# Fitting a nanobody to an Hpt domain

An asparagine, whose amide can both give and accept hydrogen bonds, sits beside a patch of leucines and phenylalanines on the helices of our target, an Hpt domain-containing protein from Oscillibacter sp. The binder is a nanobody. Every structure and outcome here is a model's prediction, plausible but never measured.

Target sequence: MTLDQFYRAVGGTAAEAAPRLGGADHALRFLRLFPLDDSFPQLSEALGRGDVQTAFRAAHTLKGVAANLGLERLRALASDMTECLRRGDLSGAQARLAETETAYRRVLAALEELK

Starting nanobody: EVQLVESGGGLVQPGGSLRLSCAASGRTFSTKAMGWFRQAPGKGRELVASILVIDDYTYYPDSVEGRFTISRDNAKRMVYLQMNSLRAEDTAVYYCAASRTFPLPAGENYWGQGTQVTVSS

Predicted starting complex, target first:
């Protein structure tokens, strides 16, 4: 899977993301580090125990990392959760978790195929 | 929750060198990326060097590649910018930055107060 194919699979554009990341080689390096980011696992765990403040920080971090890497689908979902949690709407954030997890796992799967 | 304090700026002739230092304190354990931005008069802040905390992977834009080197001393909670072969267009306020995200974003960073670097003959 090429960088262009990767971004098409996860809902981004290589032409928009790669220049911001310093070109294709740097973009590949940063993308391969995404599985080491623990913000989605932290978000899921915090929502499971009702910890709104920890969930907010995790969602906000996930949004930021996704934005930096050009993961537009994941960024948008994390942004919606961040805004729910900003206003204390725990149930609104919990309702969005399944779709956010699907997008997150799609990114991880695509990264395994990225050359 | 992260405080950053820059030092090492000053006046230098073209072709000269400076080493900037950034001392980090506070809740630094959550930081994923650190780096240096600069802001020339009338311009926005631009990234000049970044380093990832996990593996010290570095990035430089073309304008400083080969002239600037970022490094860290994790035990001292320090980040350094070695600037060589300085040019007039390197004149700017240099800001240390830190983020909980990676790579280092253009905004939403913890910022230091800045240190002036002036390259003039």
């Amino acid at each position: 899977m090429t960088l262009d194919q990767f971004y098409r699979a996860v809902g981004g554009t290589a032409a928009e993301a790669a220049p911001r990341l310093g070109g294709a080689d740097h973009a590949l390096r940063f993308l391969r580090l995404f599985p080491l980011d623990d913000s989605f696992p932290q978000l899921s765990e915090a929502l499971g125990r009702g910890d709104v403040q920890t969930a907010f920080r995790a969602a906000h971090t996930l949004k930021g990392v996704a934005a930096n890497l050009g993961l537009e689908r994941l960024r948008a979902l994390a942004s919606d959760m961040t805004e729910c949690l900003r206003r204390g709407d725990l149930s609104g954030a919990q309702a969005r978790l399944a779709e956010t997890e699907t997008a997150y796992r799609r990114v991880l799967a695509a990264l395994e195929e990225l050359k | 929750e992260v405080q950053l304090v820059e030092s090492g700026g000053g006046l230098v002739q073209p072709g000269g060198s400076l080493r900037l230092s950034c001392a980090a304190s506070g809740r630094t354990f959550s930081t994923k990326a650190m780096g240096w931005f600069r802001q020339a008069p009338g311009k926005g802040r631009e990234l000049v060097a970044s380093i990832l905390v996990i593996d010290d992977y570095t990035y430089y834009p073309d304008s400083v590649e080969g002239r600037f080197t970022i490094s860290r001393d994790n035990a001292k909670r320090m980040v350094y910018l070695q600037m060589n072969s300085l040019r007039a267009e390197d004149t700017a306020v240099y800001y240390c930055a830190a983020s909980r995200t990676f790579p280092l974003p253009a905004g939403e960073n913890y910022w230091g107060q800045g240190t002036q670097v002036t390259v003039s003959s």

Numbering runs sequentially along each chain, without an antibody scheme. Each round makes replacements in the template, the best nanobody so far, and is judged against it.

## CDR2 and the target's Phe30

Problem: Round 1 makes Tyr57→His. The tyrosine hydrogen-bonds to the target's His26 and packs against Arg29 and Phe30. Is the predicted effect on affinity enhancing, neutral or detrimental?

Solution: Detrimental. The model cannot place the variant with confidence. Histidine's smaller ring probably cannot span the same target residues.

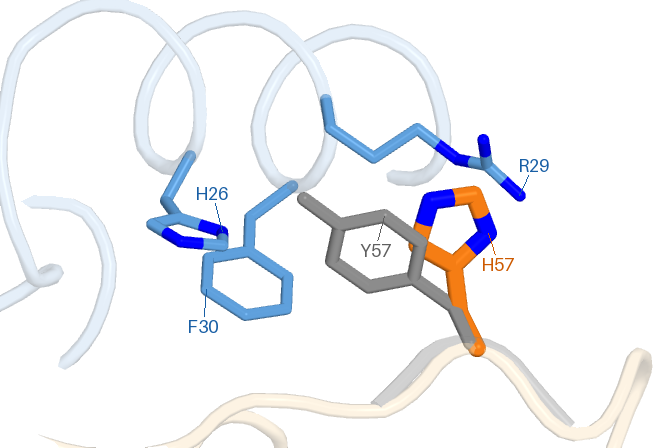
Tyr57→His, overlaid on the template's pose near target His26, Arg29 and Phe30, with the old side chain gray, the new one orange and target residues blue. Each close-up shows one of several predicted models, with close polar atoms joined by dashes; the text follows the consensus of the predictions, so the two can differ.

Problem: Round 2 tries Tyr57→Met at the same spot. Is this variant predicted to hold onto the target as well as before?

Solution: No, it holds on less well, again without a reliable pose. Methionine is hydrophobic but lacks both ring and hydroxyl, so greasiness alone seems insufficient.

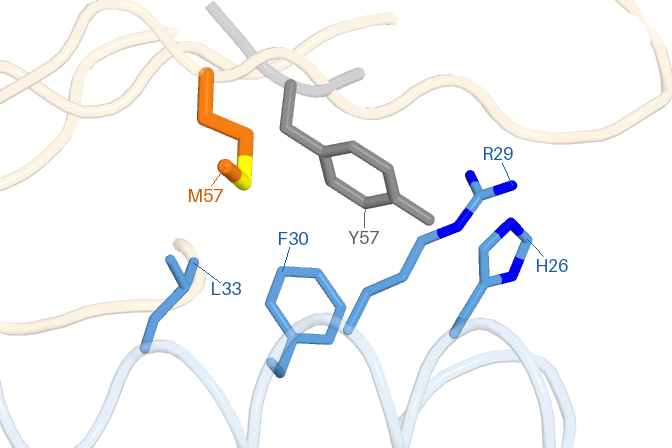
Tyr57→Met with target His26, Arg29, Phe30 and Leu33.

Problem: Round 3 pairs Leu52→Arg with Thr58→Val. The leucine rests on the target's Phe30, while the threonine has no lasting contact. Is binding predicted to be weaker than the template's?

Solution: Yes, much weaker, and the placement is uncertain. A charge pushed into a hydrophobic patch is the likelier cause, though neither replacement is tested alone.

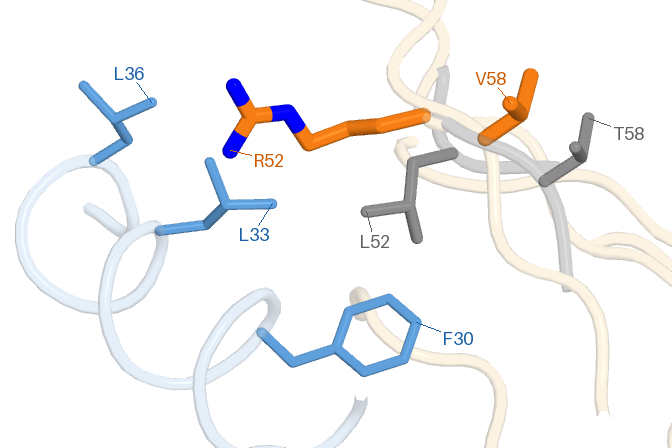
Leu52→Arg and Thr58→Val with target Phe30, Leu33 and Leu36.

## The hydrophobic patch, from CDR3 and CDR2

Problem: Round 4 makes Phe102→Ala and Glu108→Ala. The phenylalanine lies against the target's Leu33, Phe34, Asp37 and Val65, with its backbone hydrogen-bonded to Asn68. The glutamate only grazes target His60. How would you classify the predicted effect on affinity?

Solution: Strongly detrimental, with no dependable pose. Alanine presumably leaves the ring's pocket empty, although losing the glutamate may contribute.

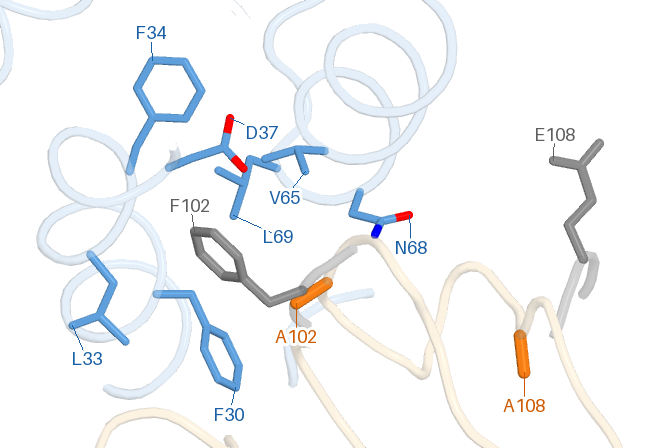
Phe102→Ala and Glu108→Ala, overlaid on the template's pose, with target Leu33, Phe34, Asp37 and Val65.

Problem: Round 5 combines Tyr57→Arg with Tyr59→Asp. Tyr57 covers the target's His26, Arg29 and Phe30, and Tyr59 leans on Gly22 and His26. Does the modelled grip stay as firm?

Solution: No, it is far weaker, and no trustworthy pose emerges. Both aromatic surfaces give way to charges, and the new arginine may also be repelled by target Arg29.

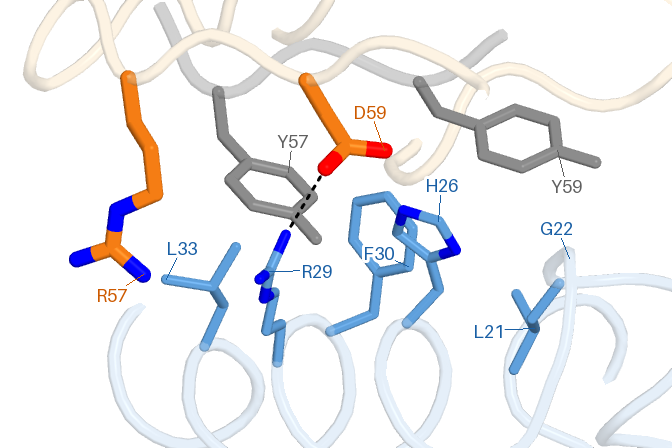
Tyr57→Arg and Tyr59→Asp with target Gly22, His26, Arg29 and Phe30.

Problem: Round 6 makes Leu52→Ile, changing the side chain that rests on the target's Phe30. Is the variant expected to bind less well than the template?

Solution: No, it is predicted to bind better and becomes the template. Ile52 keeps target Phe30 and also reaches Leu33. Branching closer to the backbone apparently fits this surface more snugly while keeping it nonpolar.

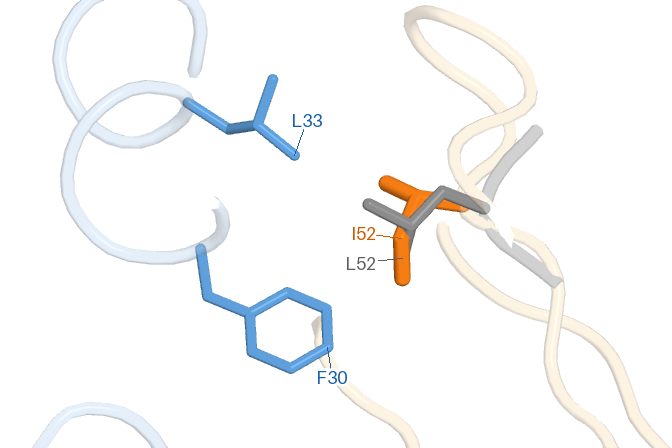
Leu52→Ile with target Phe30 and Leu33.

## Around the target's Asn68 and Thr61

Problem: Round 7 makes Thr101→Asn and Phe102→Val. The threonine packs on the target's Gly64 and Val65 and hydrogen-bonds to Asn68. The phenylalanine now touches target Leu33, Asp37, Val65 and Leu69, keeping its backbone bond to Asn68. Is computed affinity enhanced, unchanged or harmed?

Solution: Badly harmed, and the model settles on no clear pose. Valine is probably too short for the pocket, and asparagine may pack poorly against the helix.

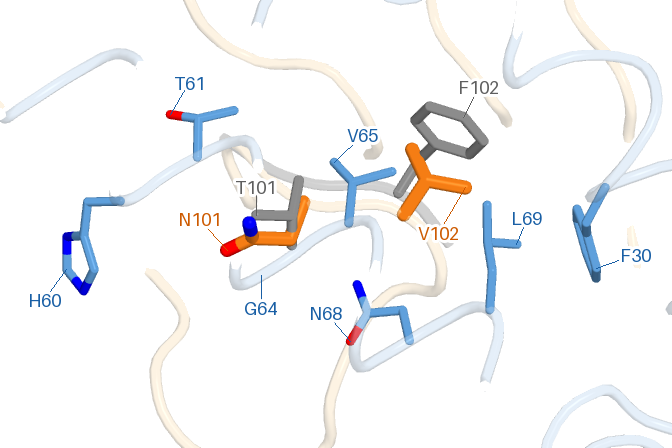
Thr101→Asn and Phe102→Val, overlaid on the template's pose, with target Gly64, Val65, Asn68 and Leu69.

Problem: Round 8 joins Thr101→Asn to Pro103→Ser. The proline sits against the target's Leu21 and Phe30, and its backbone bonds to Asn68. Does the variant hold on as well in the model?

Solution: No, far less well, with its position left uncertain. Serine gives up proline's nonpolar ring and rigidity, which may loosen the loop. Asn101 appears in both this round and round 7, however, so it could explain either loss.

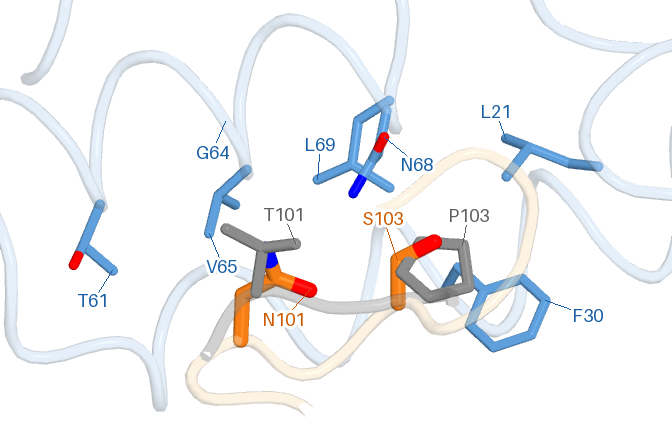
Thr101→Asn and Pro103→Ser with target Leu21, Phe30, Val65 and Asn68.

Problem: Round 9 makes Asp55→Gly and Arg100→Asp. In the template, the aspartate touches the target's Leu33, and the arginine hydrogen-bonds to His60 and Thr61. Does predicted binding weaken?

Solution: No, it is about as good, and the template stays. Gly55 makes no stable contact, and Asp100 just brushes target Thr61. The lost interactions seem to be worth little, perhaps because water readily replaces exposed hydrogen bonds.

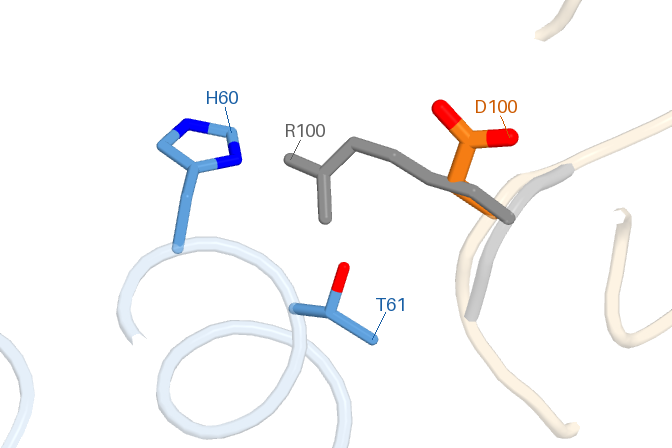
Arg100→Asp with target His60 and Thr61.

## CDR1 and the target's acidic loop

Problem: Round 10 makes Lys32→Asn and Phe102→Leu. The lysine forms salt bridges with the target's Asp37 and Asp38 and touches Thr61, while the phenylalanine fills the pocket between target Leu33 and Val65. Is the predicted effect enhancing, neutral or detrimental?

Solution: Strongly detrimental, with no convincing pose. Asparagine cannot form salt bridges, and leucine lacks a broad, flat face. Either loss could be responsible.

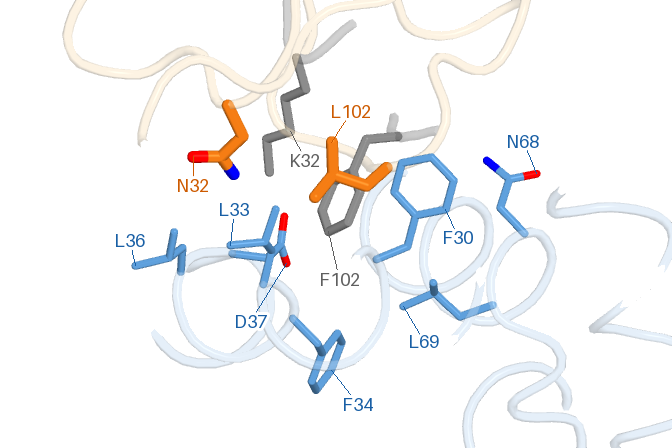
Lys32→Asn and Phe102→Leu with target Leu33, Phe34, Asp37 and Leu69.

Problem: Round 11 makes Thr31→Ile and Ala33→Ser in the nanobody's CDR1. Neither original residue consistently touches the target. Is the variant predicted to hold on as well as before?

Solution: Yes, and even better, so both replacements enter the template. Neither new residue makes a steady contact, and binder Arg100 loses its hydrogen bond to target His60. The contacts do not explain the gain, though a change in loop shape is possible.

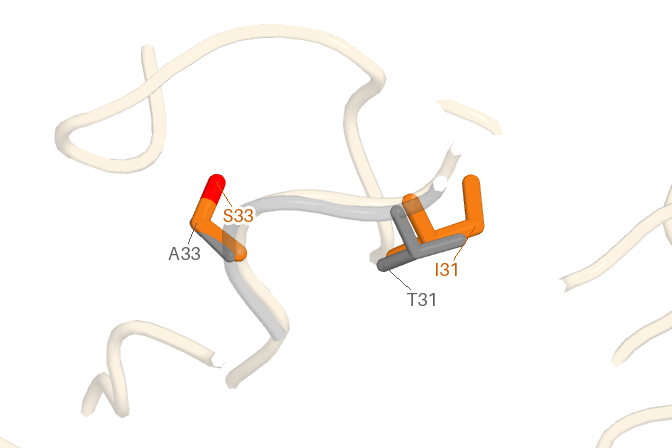
Thr31→Ile and Ala33→Ser, with no target residue near enough to draw.

Problem: Round 12 makes Asp55→Tyr and Phe102→Tyr. The aspartate touches the target's Leu33, and the phenylalanine occupies the pocket lined by Leu33, Asp37, Val65 and Leu69. Is the variant computed to bind less well?

Solution: Yes, less well. Tyr55 packs on target Leu33 and Leu36 and bonds to the backbone of Leu36 and Asp37. Tyr102 keeps the old contacts and adds a bond to the backbone of target Phe34. Yet Ile52 loses target Leu33, Ile54 loses target Leu36, and Tyr57 loses its bond to target His26. The new interactions may come at the cost of unseating CDR2.

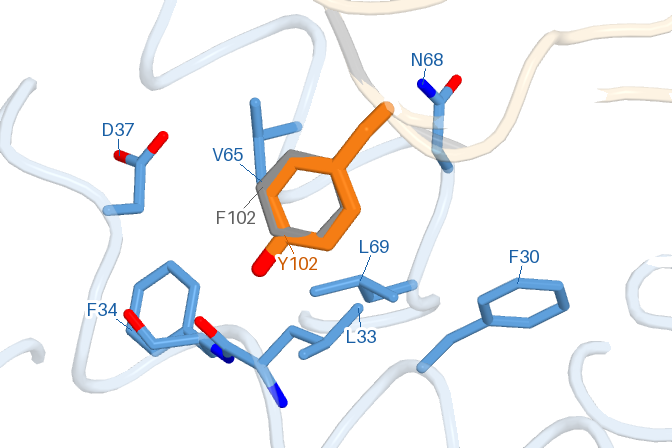
Phe102→Tyr with target Leu33, Phe34, Asp37, Val65 and Leu69.

## Along CDR3 and across to CDR2

Problem: Round 13 makes Thr101→Tyr and Pro105→Gln. The threonine packs on the target's Gly64 and Val65 and bonds to Asn68, which the proline scarcely touches. How would you classify the predicted effect on affinity?

Solution: Roughly neutral, so the template stays. Tyr101 lies along target His60, Thr61, Gly64 and Val65 and hydrogen-bonds to His60. Gln105 bonds to the side chain and backbone of target Arg20 and packs on Asn68. However, binder positions 101 and 102 both lose their bonds to Asn68, so gains and losses plausibly cancel.

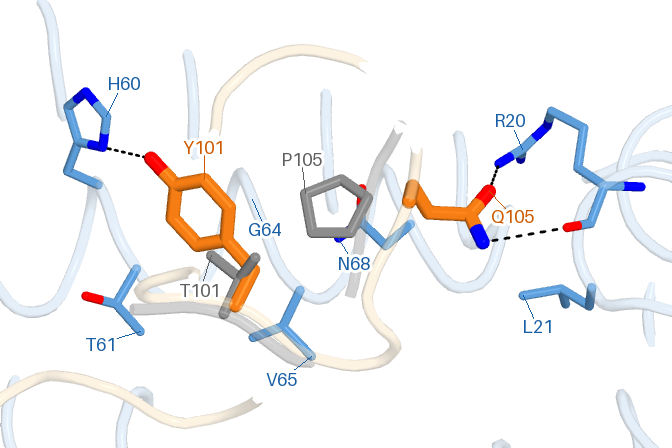
Thr101→Tyr and Pro105→Gln with target Arg20, His60, Thr61 and Asn68.

Problem: Round 14 pairs Pro103→Ile with Pro105→Gln. Pro103 nestles against the target's Leu21, Phe30, Asn68 and Leu69, with a backbone bond to Asn68, while Pro105 only skims Asn68. Does the modelled hold stay as strong?

Solution: No, it is far weaker. Ile103 keeps the same neighbors but loses the backbone bond, and Gln105 hardly touches the target. The nanobody shifts, gaining some packing elsewhere but losing the Lys32 salt bridge to target Asp37 and CDR2 contacts with target Phe30 and Leu36. Since Gln105 was tolerated alongside Tyr101, the likelier cause is losing the backbone shape that Pro103 imposes.

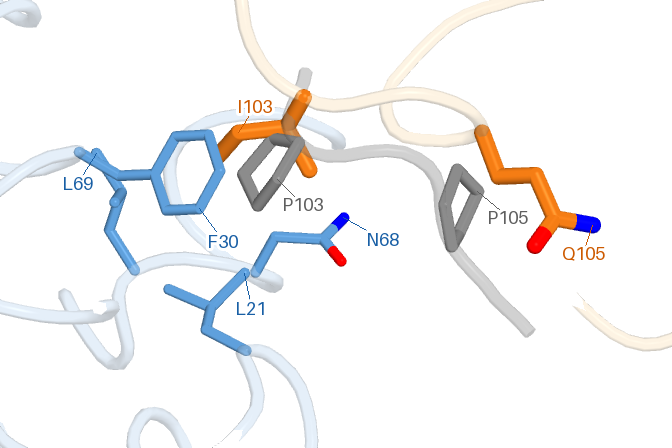
Pro103→Ile and Pro105→Gln with target Leu21, Phe30, Asn68 and Leu69.

Problem: Round 15 makes Phe102→Trp and Gly107→Arg. The phenylalanine sits among the target's Leu33, Asp37, Val65 and Leu69, and the glycine has no regular contact. Is binding predicted to fall below the template's?

Solution: No, it improves, and this variant becomes the template. Trp102 keeps those contacts and the backbone bond to target Asn68, reaches Phe34 and hydrogen-bonds to Asp37. Arg107 merely brushes Asn68. Ile54 gains target Asp37 and Tyr57 gains target Leu33, while Lys32 loses its bridge to Asp37 and Pro103 its packing on Asn68. Tryptophan's larger ring and NH donor probably suit this pocket with its acidic edge, though the arginine may share the credit.

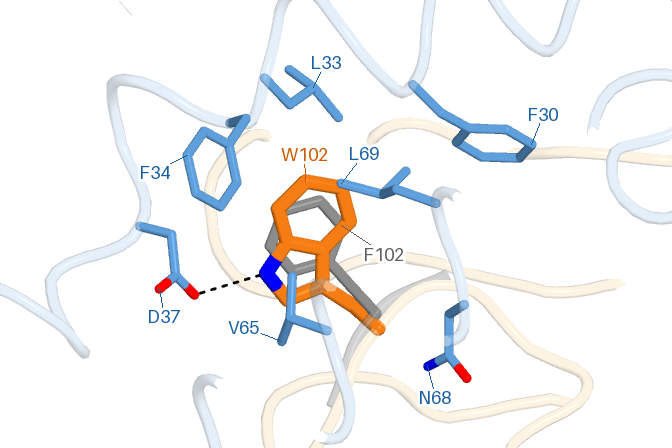
Phe102→Trp with target Leu33, Phe34, Asp37, Val65 and Leu69.

Problem: Round 16 makes Tyr59→Ile. The tyrosine now packs on the target's His26 and Phe30. Is the predicted effect on affinity enhancing, neutral or detrimental?

Solution: Detrimental, so the template stays. Ile59 keeps target Phe30 but misses His26, and Pro103 loses both its backbone bond to target Asn68 and its contact with Leu69. The long ring may help brace CDR3 as well as cover the target.

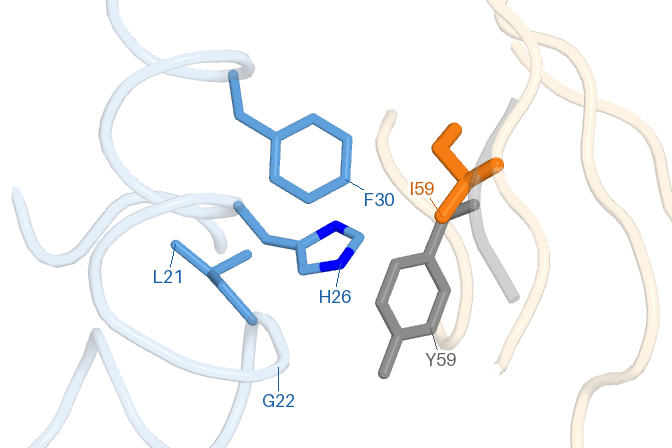
Tyr59→Ile with target Leu21, Gly22, His26 and Phe30.

## What the target wants

The best design, from round 15, carries Thr31→Ile, Ala33→Ser, Leu52→Ile, Phe102→Trp and Gly107→Arg. It is predicted to bind far better than the start, with a confidently modelled interface.

Final nanobody: EVQLVESGGGLVQPGGSLRLSCAASGRTFSIKSMGWFRQAPGKGRELVASIIVIDDYTYYPDSVEGRFTISRDNAKRMVYLQMNSLRAEDTAVYYCAASRTWPLPARENYWGQGTQVTVSS

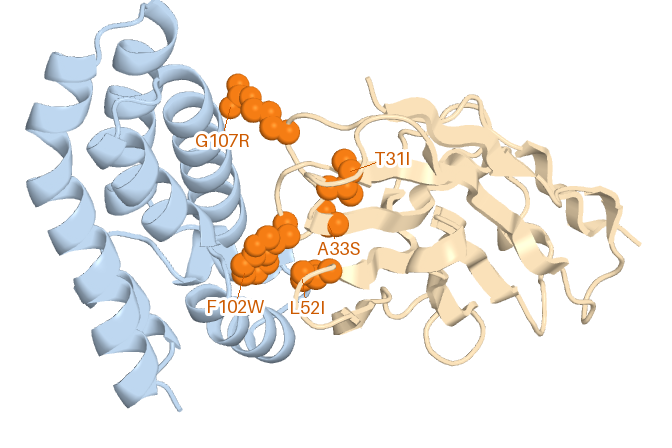
The final complex, with the target pale blue, the nanobody pale orange and side chains that differ from the start as orange spheres.

The predictions favor a CDR3 that fills the hydrophobic patch while hydrogen-bonding to the target's Asn68 through binder positions 101 to 103. That means a large aromatic at 102, with tryptophan also able to bond to target Asp37, and proline at 103. Threonine suits 101, though tyrosine is tolerated alongside Gln105.

In CDR2, they favor isoleucine at 52 and tyrosines at 57 and 59, surrounding the target's Phe30. The best design also keeps Ile54 against target Leu36 and Lys32 paired with target Asp38, while binder positions 55 and 100 appear more forgiving.

The predictions argue against charges on the Phe30 face, smaller side chains at 57, 59 or 102, and replacing Pro103, although much of that evidence comes from paired replacements. They also discourage adding hydrogen bonds at the expense of existing packing or the bonds to target Asn68.